# Mutating a minibinder along a strand of an Mrr domain

Let's begin with the surface our binder covers. It belongs to a type IV restriction endonuclease Mrr domain-containing protein from Enterobacteriaceae, and it consists of a strand near the C-terminus and the helices on either side. The 86-residue minibinder lays its first strand alongside that strand.

Here is the target: MKGIGTVLQAGYLKLDHSMKTYSVLTENTLLFTGHFADLDPHGWGSLYEKFTGQAFEAEGYEVEYRGLTAGFNDGGIDLILRKGDDTIFVQCKHAFKSSLSRNSIENILYKAGNYISRNMPTNRVHLWLVVPDVKRIKWKRYFLRHNTTQNKVKLALIEIRMLSI

And here is the starting binder: MKKLRNYTITITRIIYDEDGDKEITKYRVVAYNENGKIVASVSAEVTRFSDGRRLIVFSASSKDDKELTKEILELLKAYLRRYRDE

Predicted starting complex, target first:
């Protein structure tokens, strides 16, 4: 289901944890307000992708939103980031119910690897797995040690939290 | 702590290793204003060597808001304590 993805693409996402709402704005014009309580898992995933992409935009990355745009996420790649001599393929996982299993990590790497191989950039290439809490990844060292195969794609595990203050 | 209510706060932890010799964890806390612009950030880089040694390097980028920078530094310190033994 991709209804919220269309809304999220329309503007800048702001979170209000005090009111437990999210808002989408353009040029300070409010386009949409929703409540956290109304989000299903797909909605939370879309929100996390948008939040993550905006954080990288603020850092100066050019961000391509694949999961939000036209429902396209071949290889499980939600974002593609570009800055300087780096291309970063990003998979966002907003999964708080259970830990990511070893099989899930292997599937992530296989699908992303196939996509990256078919679309290999000429500059430095990275694959980042972005999650809200790395403690939910039981096999994080297994993921990171996949770099030991001396491949062209540099792996990183990134924790980005949507904090309420 | 009231000051943080007006900002979006992102906490980032990046974990990678360098060929099995050392593990580098970069922590960052960033405050964004209502227009999505970064107005303060603090970071720490922790390098853990295979022999058990650690190095910690702090950095901060504050535009004009020293109180905000101090508050996000406290968040960073709390996160460093949380992940110290991982």
């Amino acid at each position: 289901m991709k209804g919220i993805g269309t809304v999220l693409q329309a503007g800048y996402l702001k979170l209000d944890h005090s009111m437990k709402t999210y808002s989408v704005l353009t040029e300070n014009t409010l386009l949409f307000t929703g409540h956290f309580a109304d989000l299903d898992p797909h909605g939370w995933g879309s929100l996390y992708e948008k939040f993550t992409g905006q954080a990288f935009e603020a850092e100066g990355y050019e961000v391509e939103y694949r999961g939000l745009t036209a429902g396209f996420n071949d290889g499980g790649i939600d974002l593609i980031l570009r800055k300087g001599d780096d291309t970063i393929f990003v998979q966002c996982k907003h999964a708080f119910k259970s830990s990511l299993s070893r099989n899930s990590i292997e599937n992530i790497l296989y699908k992303a690897g196939n996509y990256i191989s078919r679309n290999m950039p000429t500059n430095r290439v990275h694959l980042w797995l972005v999650v809200p809490d790395v403690k939910r990844i039981k096999w994080k060292r297994y993921f990171l040690r996949h770099n030991t195969t001396q491949n062209k794609v540099k792996l990183a595990l990134i924790e980005i939290r949507m904090l309420s203050i | 702590m009231k000051k943080l209510r007006n900002y979006t706060i992102t906490i980032t932890r990046i974990i990678y290793d360098e060929d099995g010799d050392k593990e580098i964890t970069k922590y960052r806390v960033v405050a964004y204003n209502e227009n999505g612009k970064i107005v303060a950030s603090v970071s720490a880089e922790v390098t853990r060597f295979s022999d058990g040694r650690r190095l910690i390097v702090f950095s901060a980028s504050s535009k004009d808001d020293k109180e905000l920078t101090k508050e996000i530094l406290e968040l960073l310190k709390a996160y460093l304590r949380r992940y110290r033994d991982e």

Every structure I describe is computed, and every effect comes from comparing predicted interfaces, with nothing measured. Mutations are always in the binder, and each design is built on, and compared with, the running best.

## I11D, I14M, G36L and Y83A

We open with I11D, I14M, G36L and Y83A, together predicted to be harmless. The pose shifts. D11 loses the backbone hydrogen bond to target R161, and A83 gives up the tyrosine's contacts with target K135 and R161. Meanwhile, M14 adds packing on target W128, and L36 reaches target Y12, L25 and T26. Perhaps gains and losses cancel. We keep the starting design.

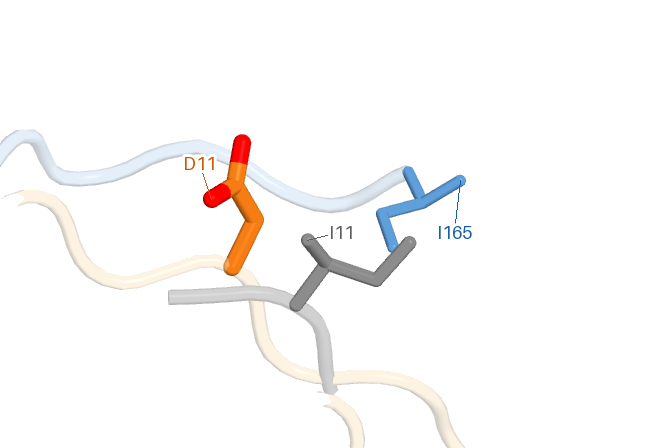
I11D near target I165, with the old binder laid onto the new pose; in the close-ups, old side chains are gray, new ones orange and target residues blue. In every panel, a dashed line is a polar contact in that particular model; only those that persist from model to model count as bonds in the text.

## E34Y

E34Y on its own is also predicted to be harmless. The glutamate only grazes target Y12 and K14, and the tyrosine only grazes K14, so this loop position probably contributes little. We leave it as it was.

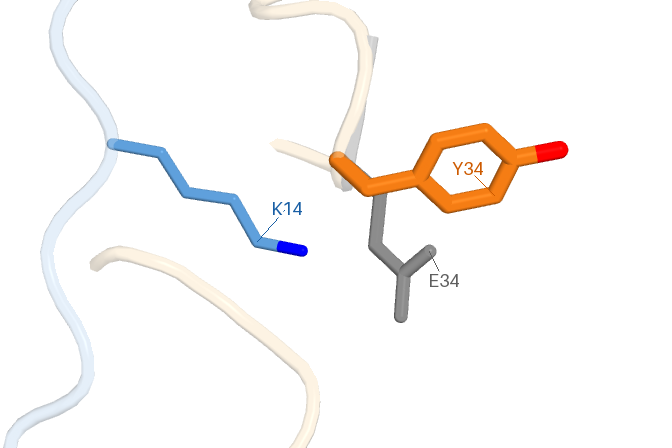
E34Y beside target K14.

## R5V, D17Y, E34Y and Y83Q

Combine R5V, D17Y, E34Y and Y83Q, and the prediction is very harmful. The binder can no longer be placed reliably. Of the original residues, only Y83 has substantial contacts, with target K135 and R161. Yet alanine there was tolerated in other company, so I can't single out a cause. We discard the set.

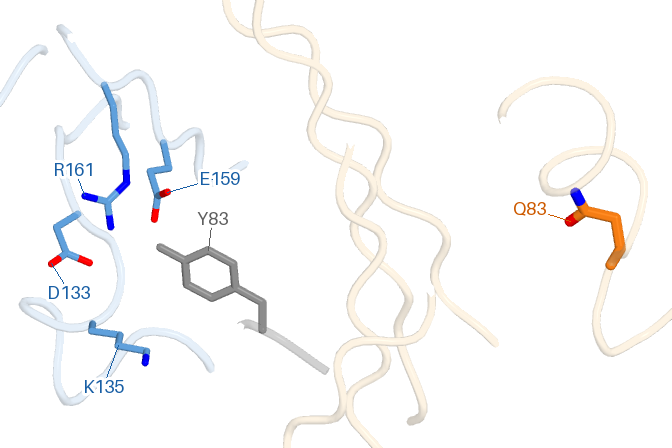
Y83Q laid onto the earlier pose, with target D133, K135, E159 and R161.

## I11Q

Now take I11Q, which is predicted to be helpful. Like isoleucine, glutamine makes a backbone hydrogen bond to target R161 and packs against target L163. It also lies against R161 and hydrogen-bonds to target E159, as the pose shifts. An amide suits those charged neighbours, which may explain the gain. This becomes the running best.

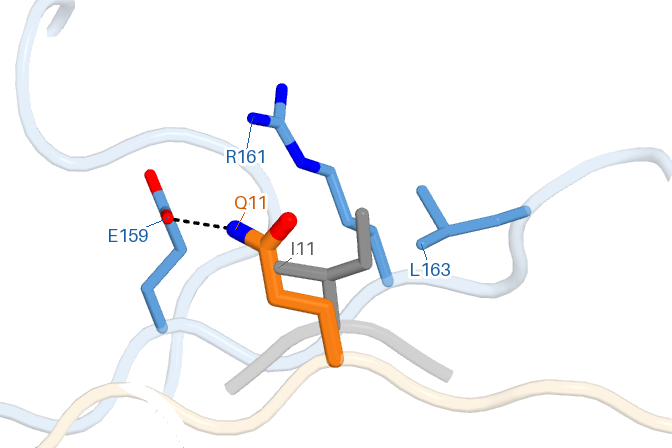
I11Q with target E159, R161 and L163.

## R13N

For R13N, the predicted effect is harmful. Asparagine keeps the backbone hydrogen bond and packing with target E159, but loses arginine's salt bridge to it. A short, neutral side chain may be a poorer partner for that glutamate. We keep R13.

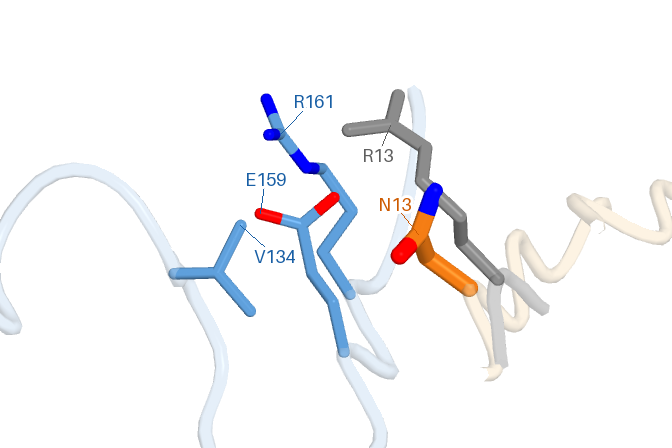
R13N with target V134, E159 and R161.

## I9L, Q11E, R13M and I14K

As a group, I9L, Q11E, R13M and I14K are predicted to be harmful. L9 loses the backbone hydrogen bond to target L163, and K14 no longer packs on target I158. E11 gains a salt bridge to target R161, and M13 reaches target F56, but both give up side-chain bonds to target E159. Any of these losses could matter, and none of the mutations is kept.

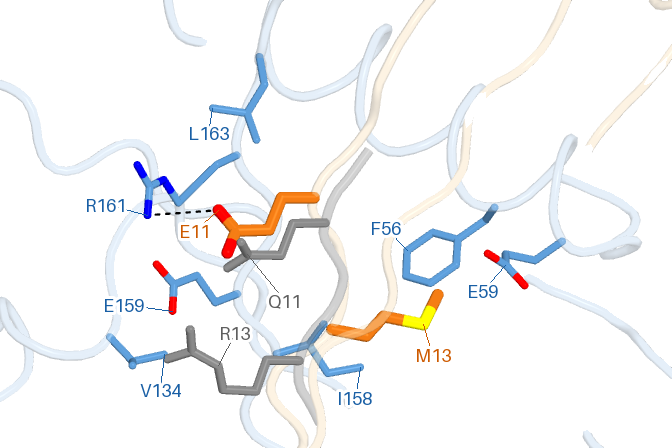
R13M and Q11E with target F56, E59, V134, I158, E159, R161 and L163.

## I9Y

The single mutation I9Y is predicted to be very harmful. Isoleucine nestles against target L163 and I165, with its backbone bonded to L163. With tyrosine, no trustworthy pose emerges. My inference is that a large ring with a polar tip fits this greasy spot badly. I9 stays.

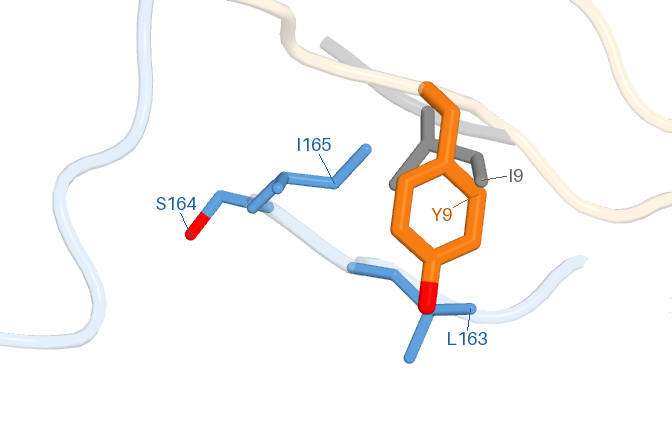
I9Y with target L163, S164 and I165.

## R13K

What about R13K? It is predicted to be helpful. Lysine retains the backbone bond and packing with target E159. The salt bridge goes, but so does the close approach to the positive target R161. Asparagine sheds both as well, so the contacts alone don't explain the difference; lysine's length and charge may count. We carry K13 forward.

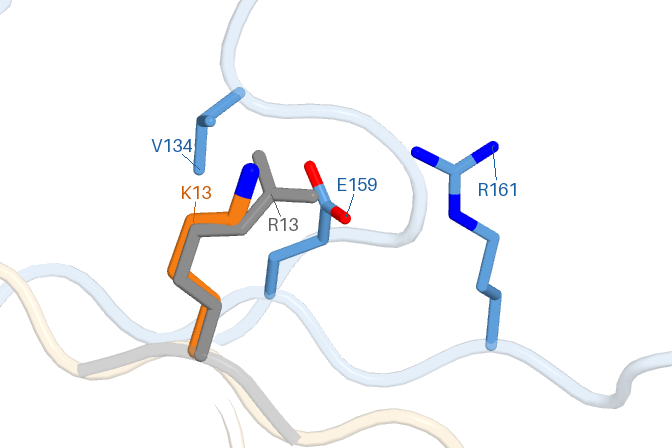
R13K with target V134, E159 and R161.

## R28I

Over on the binder's second strand, R28I is predicted to be harmful. Arginine packs on target A58 and E59 and forms a salt bridge with E59. Isoleucine keeps only the packing on E59, and the pose shifts. That acidic residue seems to want a positive partner, so we retain R28.

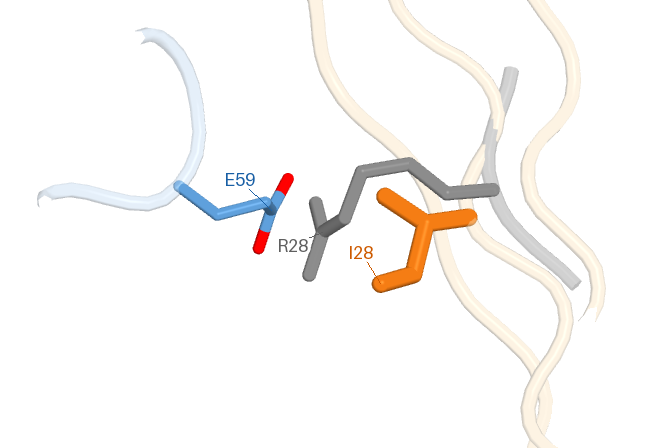
R28I beside target E59, with the old binder laid onto the new pose.

## Q11H and E86L

Pairing Q11H with E86L is predicted to be helpful. H11 keeps the backbone bond to target R161 but drops glutamine's contacts with target E159 and L163, while L86 gives up a salt bridge to target K135. In the shifted pose, binder Y79 hydrogen-bonds to E159 and binder Y32 packs on target A58. The mutated residues' own contacts don't account for the gain. Both mutations join the running best.

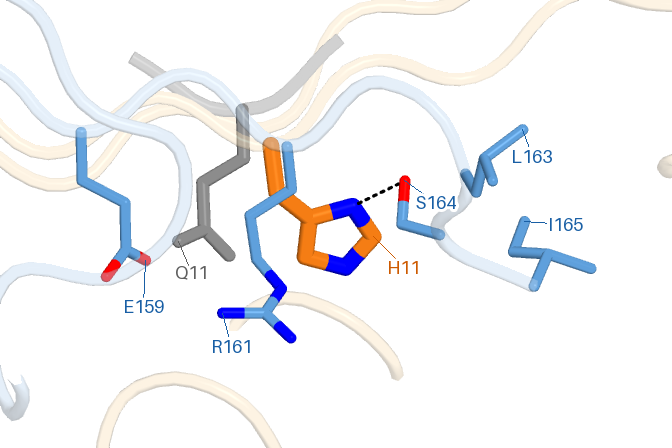
Q11H with target E159, R161, L163, S164 and I165.

## K13D and R28H

With K13D and R28H, the prediction is very harmful, and the complex has no dependable pose. K13 had packed on target V134 and paired its backbone with target E159, while R28 had bridged to target E59. Aspartate would put like charges together, and histidine is mostly neutral. Either could be responsible, and we take neither.

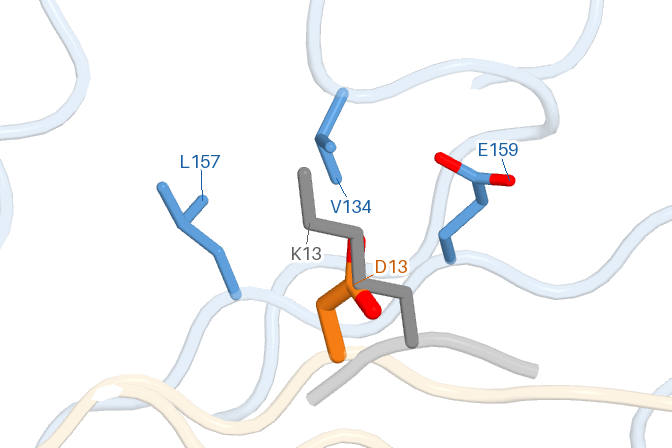
K13D with target V134, L157 and E159.

## L75F

In the binder's helix, L75F is predicted to be very harmful. Leucine has no consistent target contact here, whereas phenylalanine packs on target L163. But the pose moves, and binder Y83 comes off target V134. The ring may disturb how the helix sits, though the contacts hardly explain so large a drop. L75 remains.

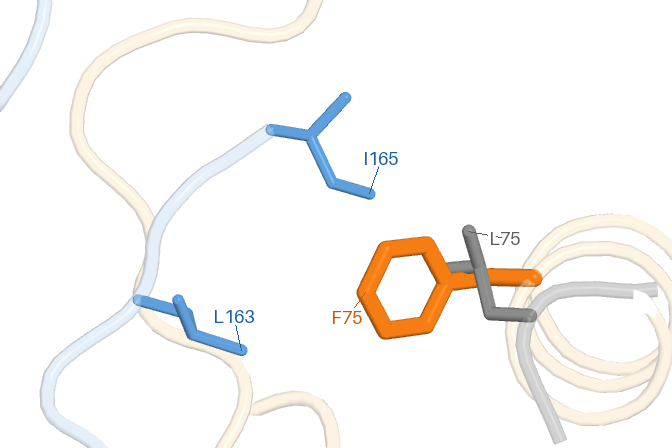
L75F with target L163 and I165.

## H11L, T12I, I15M and S41K

Next come H11L, T12I, I15M and S41K, a combination predicted to be helpful. L11 restores packing on target L163, and I12 packs on target I160, which threonine only brushed. M15 holds on to target L157, trading L144 for V134 and K140. K41 forms a salt bridge to target E59, which serine did not reach. Elsewhere, binder E23 pairs with target R141 and R145. Fuller packing and matched charges plausibly share the credit, and all four mutations go forward.

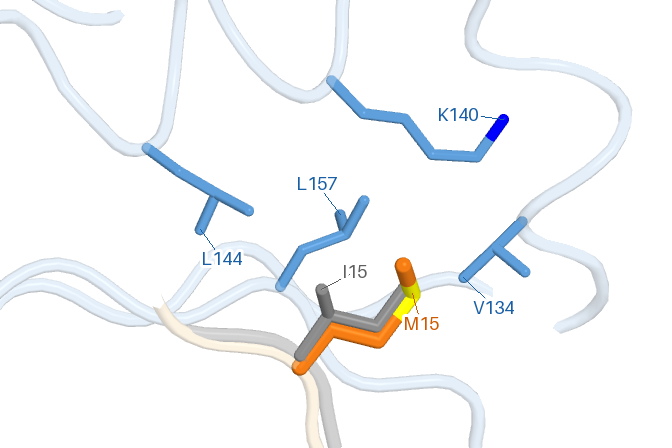
I15M with target V134, K140, L144 and L157.

## Y32R

Y32R, we find, is predicted to be harmful. Tyrosine rests on target A58, while arginine merely skims it and its neighbours. The salt bridge from binder K41 to target E59 also disappears. A flat ring probably covers a small nonpolar residue better than a flexible, charged chain does. We keep Y32.

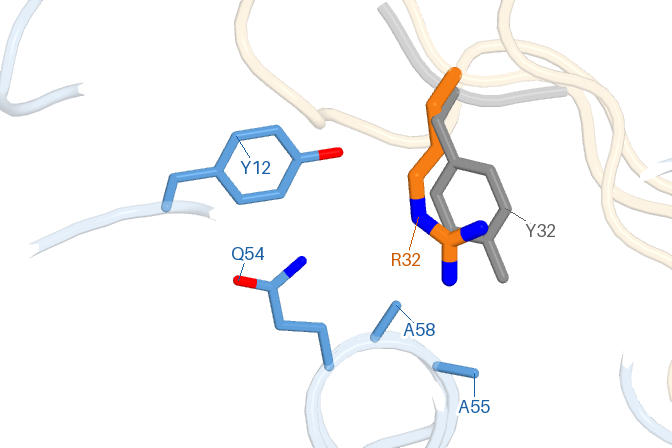
Y32R with target Y12, Q54, A55 and A58.

## L4I and I9F

Taken together, L4I and I9F are predicted to be harmful. I4 packs on target I165 just as leucine does. F9 keeps I165 and the backbone bond to target L163, but stops packing on L163, and binder Y83 loses its hydrogen bonds to target E159 and R161. Given the tyrosine result, I suspect the ring, although it isn't tested alone. The running best stands.

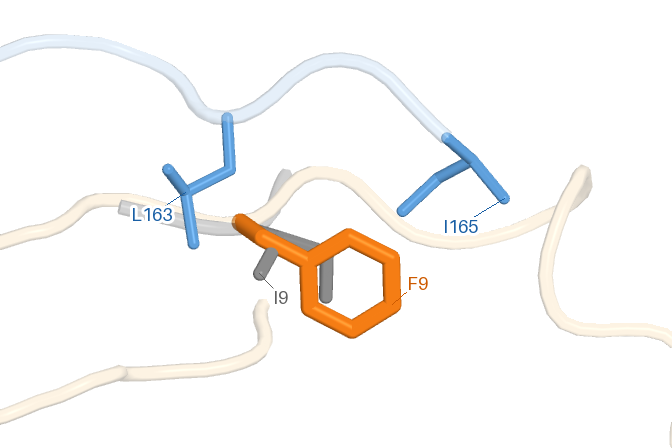
I9F with target L163 and I165.

## R28F and L75S

For R28F with L75S, the predicted result is very harmful. F28 touches target E59 but cannot form arginine's salt bridge. L75 by now packs on target I165, and the small, polar serine loses that contact. Both losses may contribute, and we drop the pair.

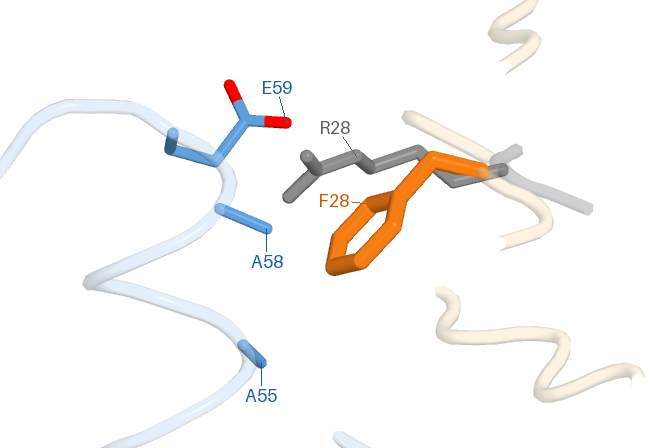
R28F with target A55, A58 and E59, with the old binder laid onto the new pose.

## What the target wants from a binder

The overall best design carries I11L, T12I, R13K, I15M, S41K and E86L. Its modelled interface is confident, and it is predicted to be far better than the start.

Here is its sequence: MKKLRNYTITLIKIMYDEDGDKEITKYRVVAYNENGKIVAKVSAEVTRFSDGRRLIVFSASSKDDKELTKEILELLKAYLRRYRDL

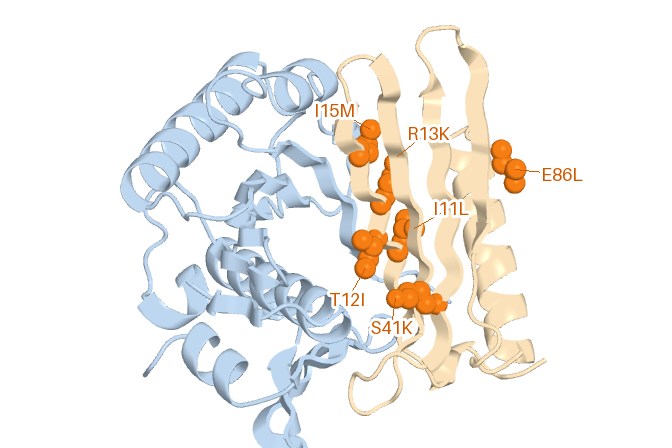
The whole final complex, with the target pale blue, the binder pale orange and side chains that differ from the start as orange spheres.

So what should you take away? The predictions favor a paired strand, with the backbones of binder residues 9, 11, 13 and 15 bonded to target L163, R161, E159 and L157. Along it, they favor isoleucine at 9 and lysine at 13. Isoleucine at 12 and 14 and methionine at 15 supply nonpolar packing, though none is tested alone. Position 11 is more permissive, with glutamine, histidine and leucine each appearing in an improved design.

Around that strand, the favored binder offers positive R28 and K41 to target E59, and acidic D17 and E23 to the target's R141 and R145 patch. It covers target A58 with Y32, places L75 against target I165, and hydrogen-bonds Y83 to target E159 and R161.

As for what to avoid, the predictions argue against aromatic rings at binder positions 9 and 75, a short side chain at 13, arginine at 32, and giving up the positive charge at 28.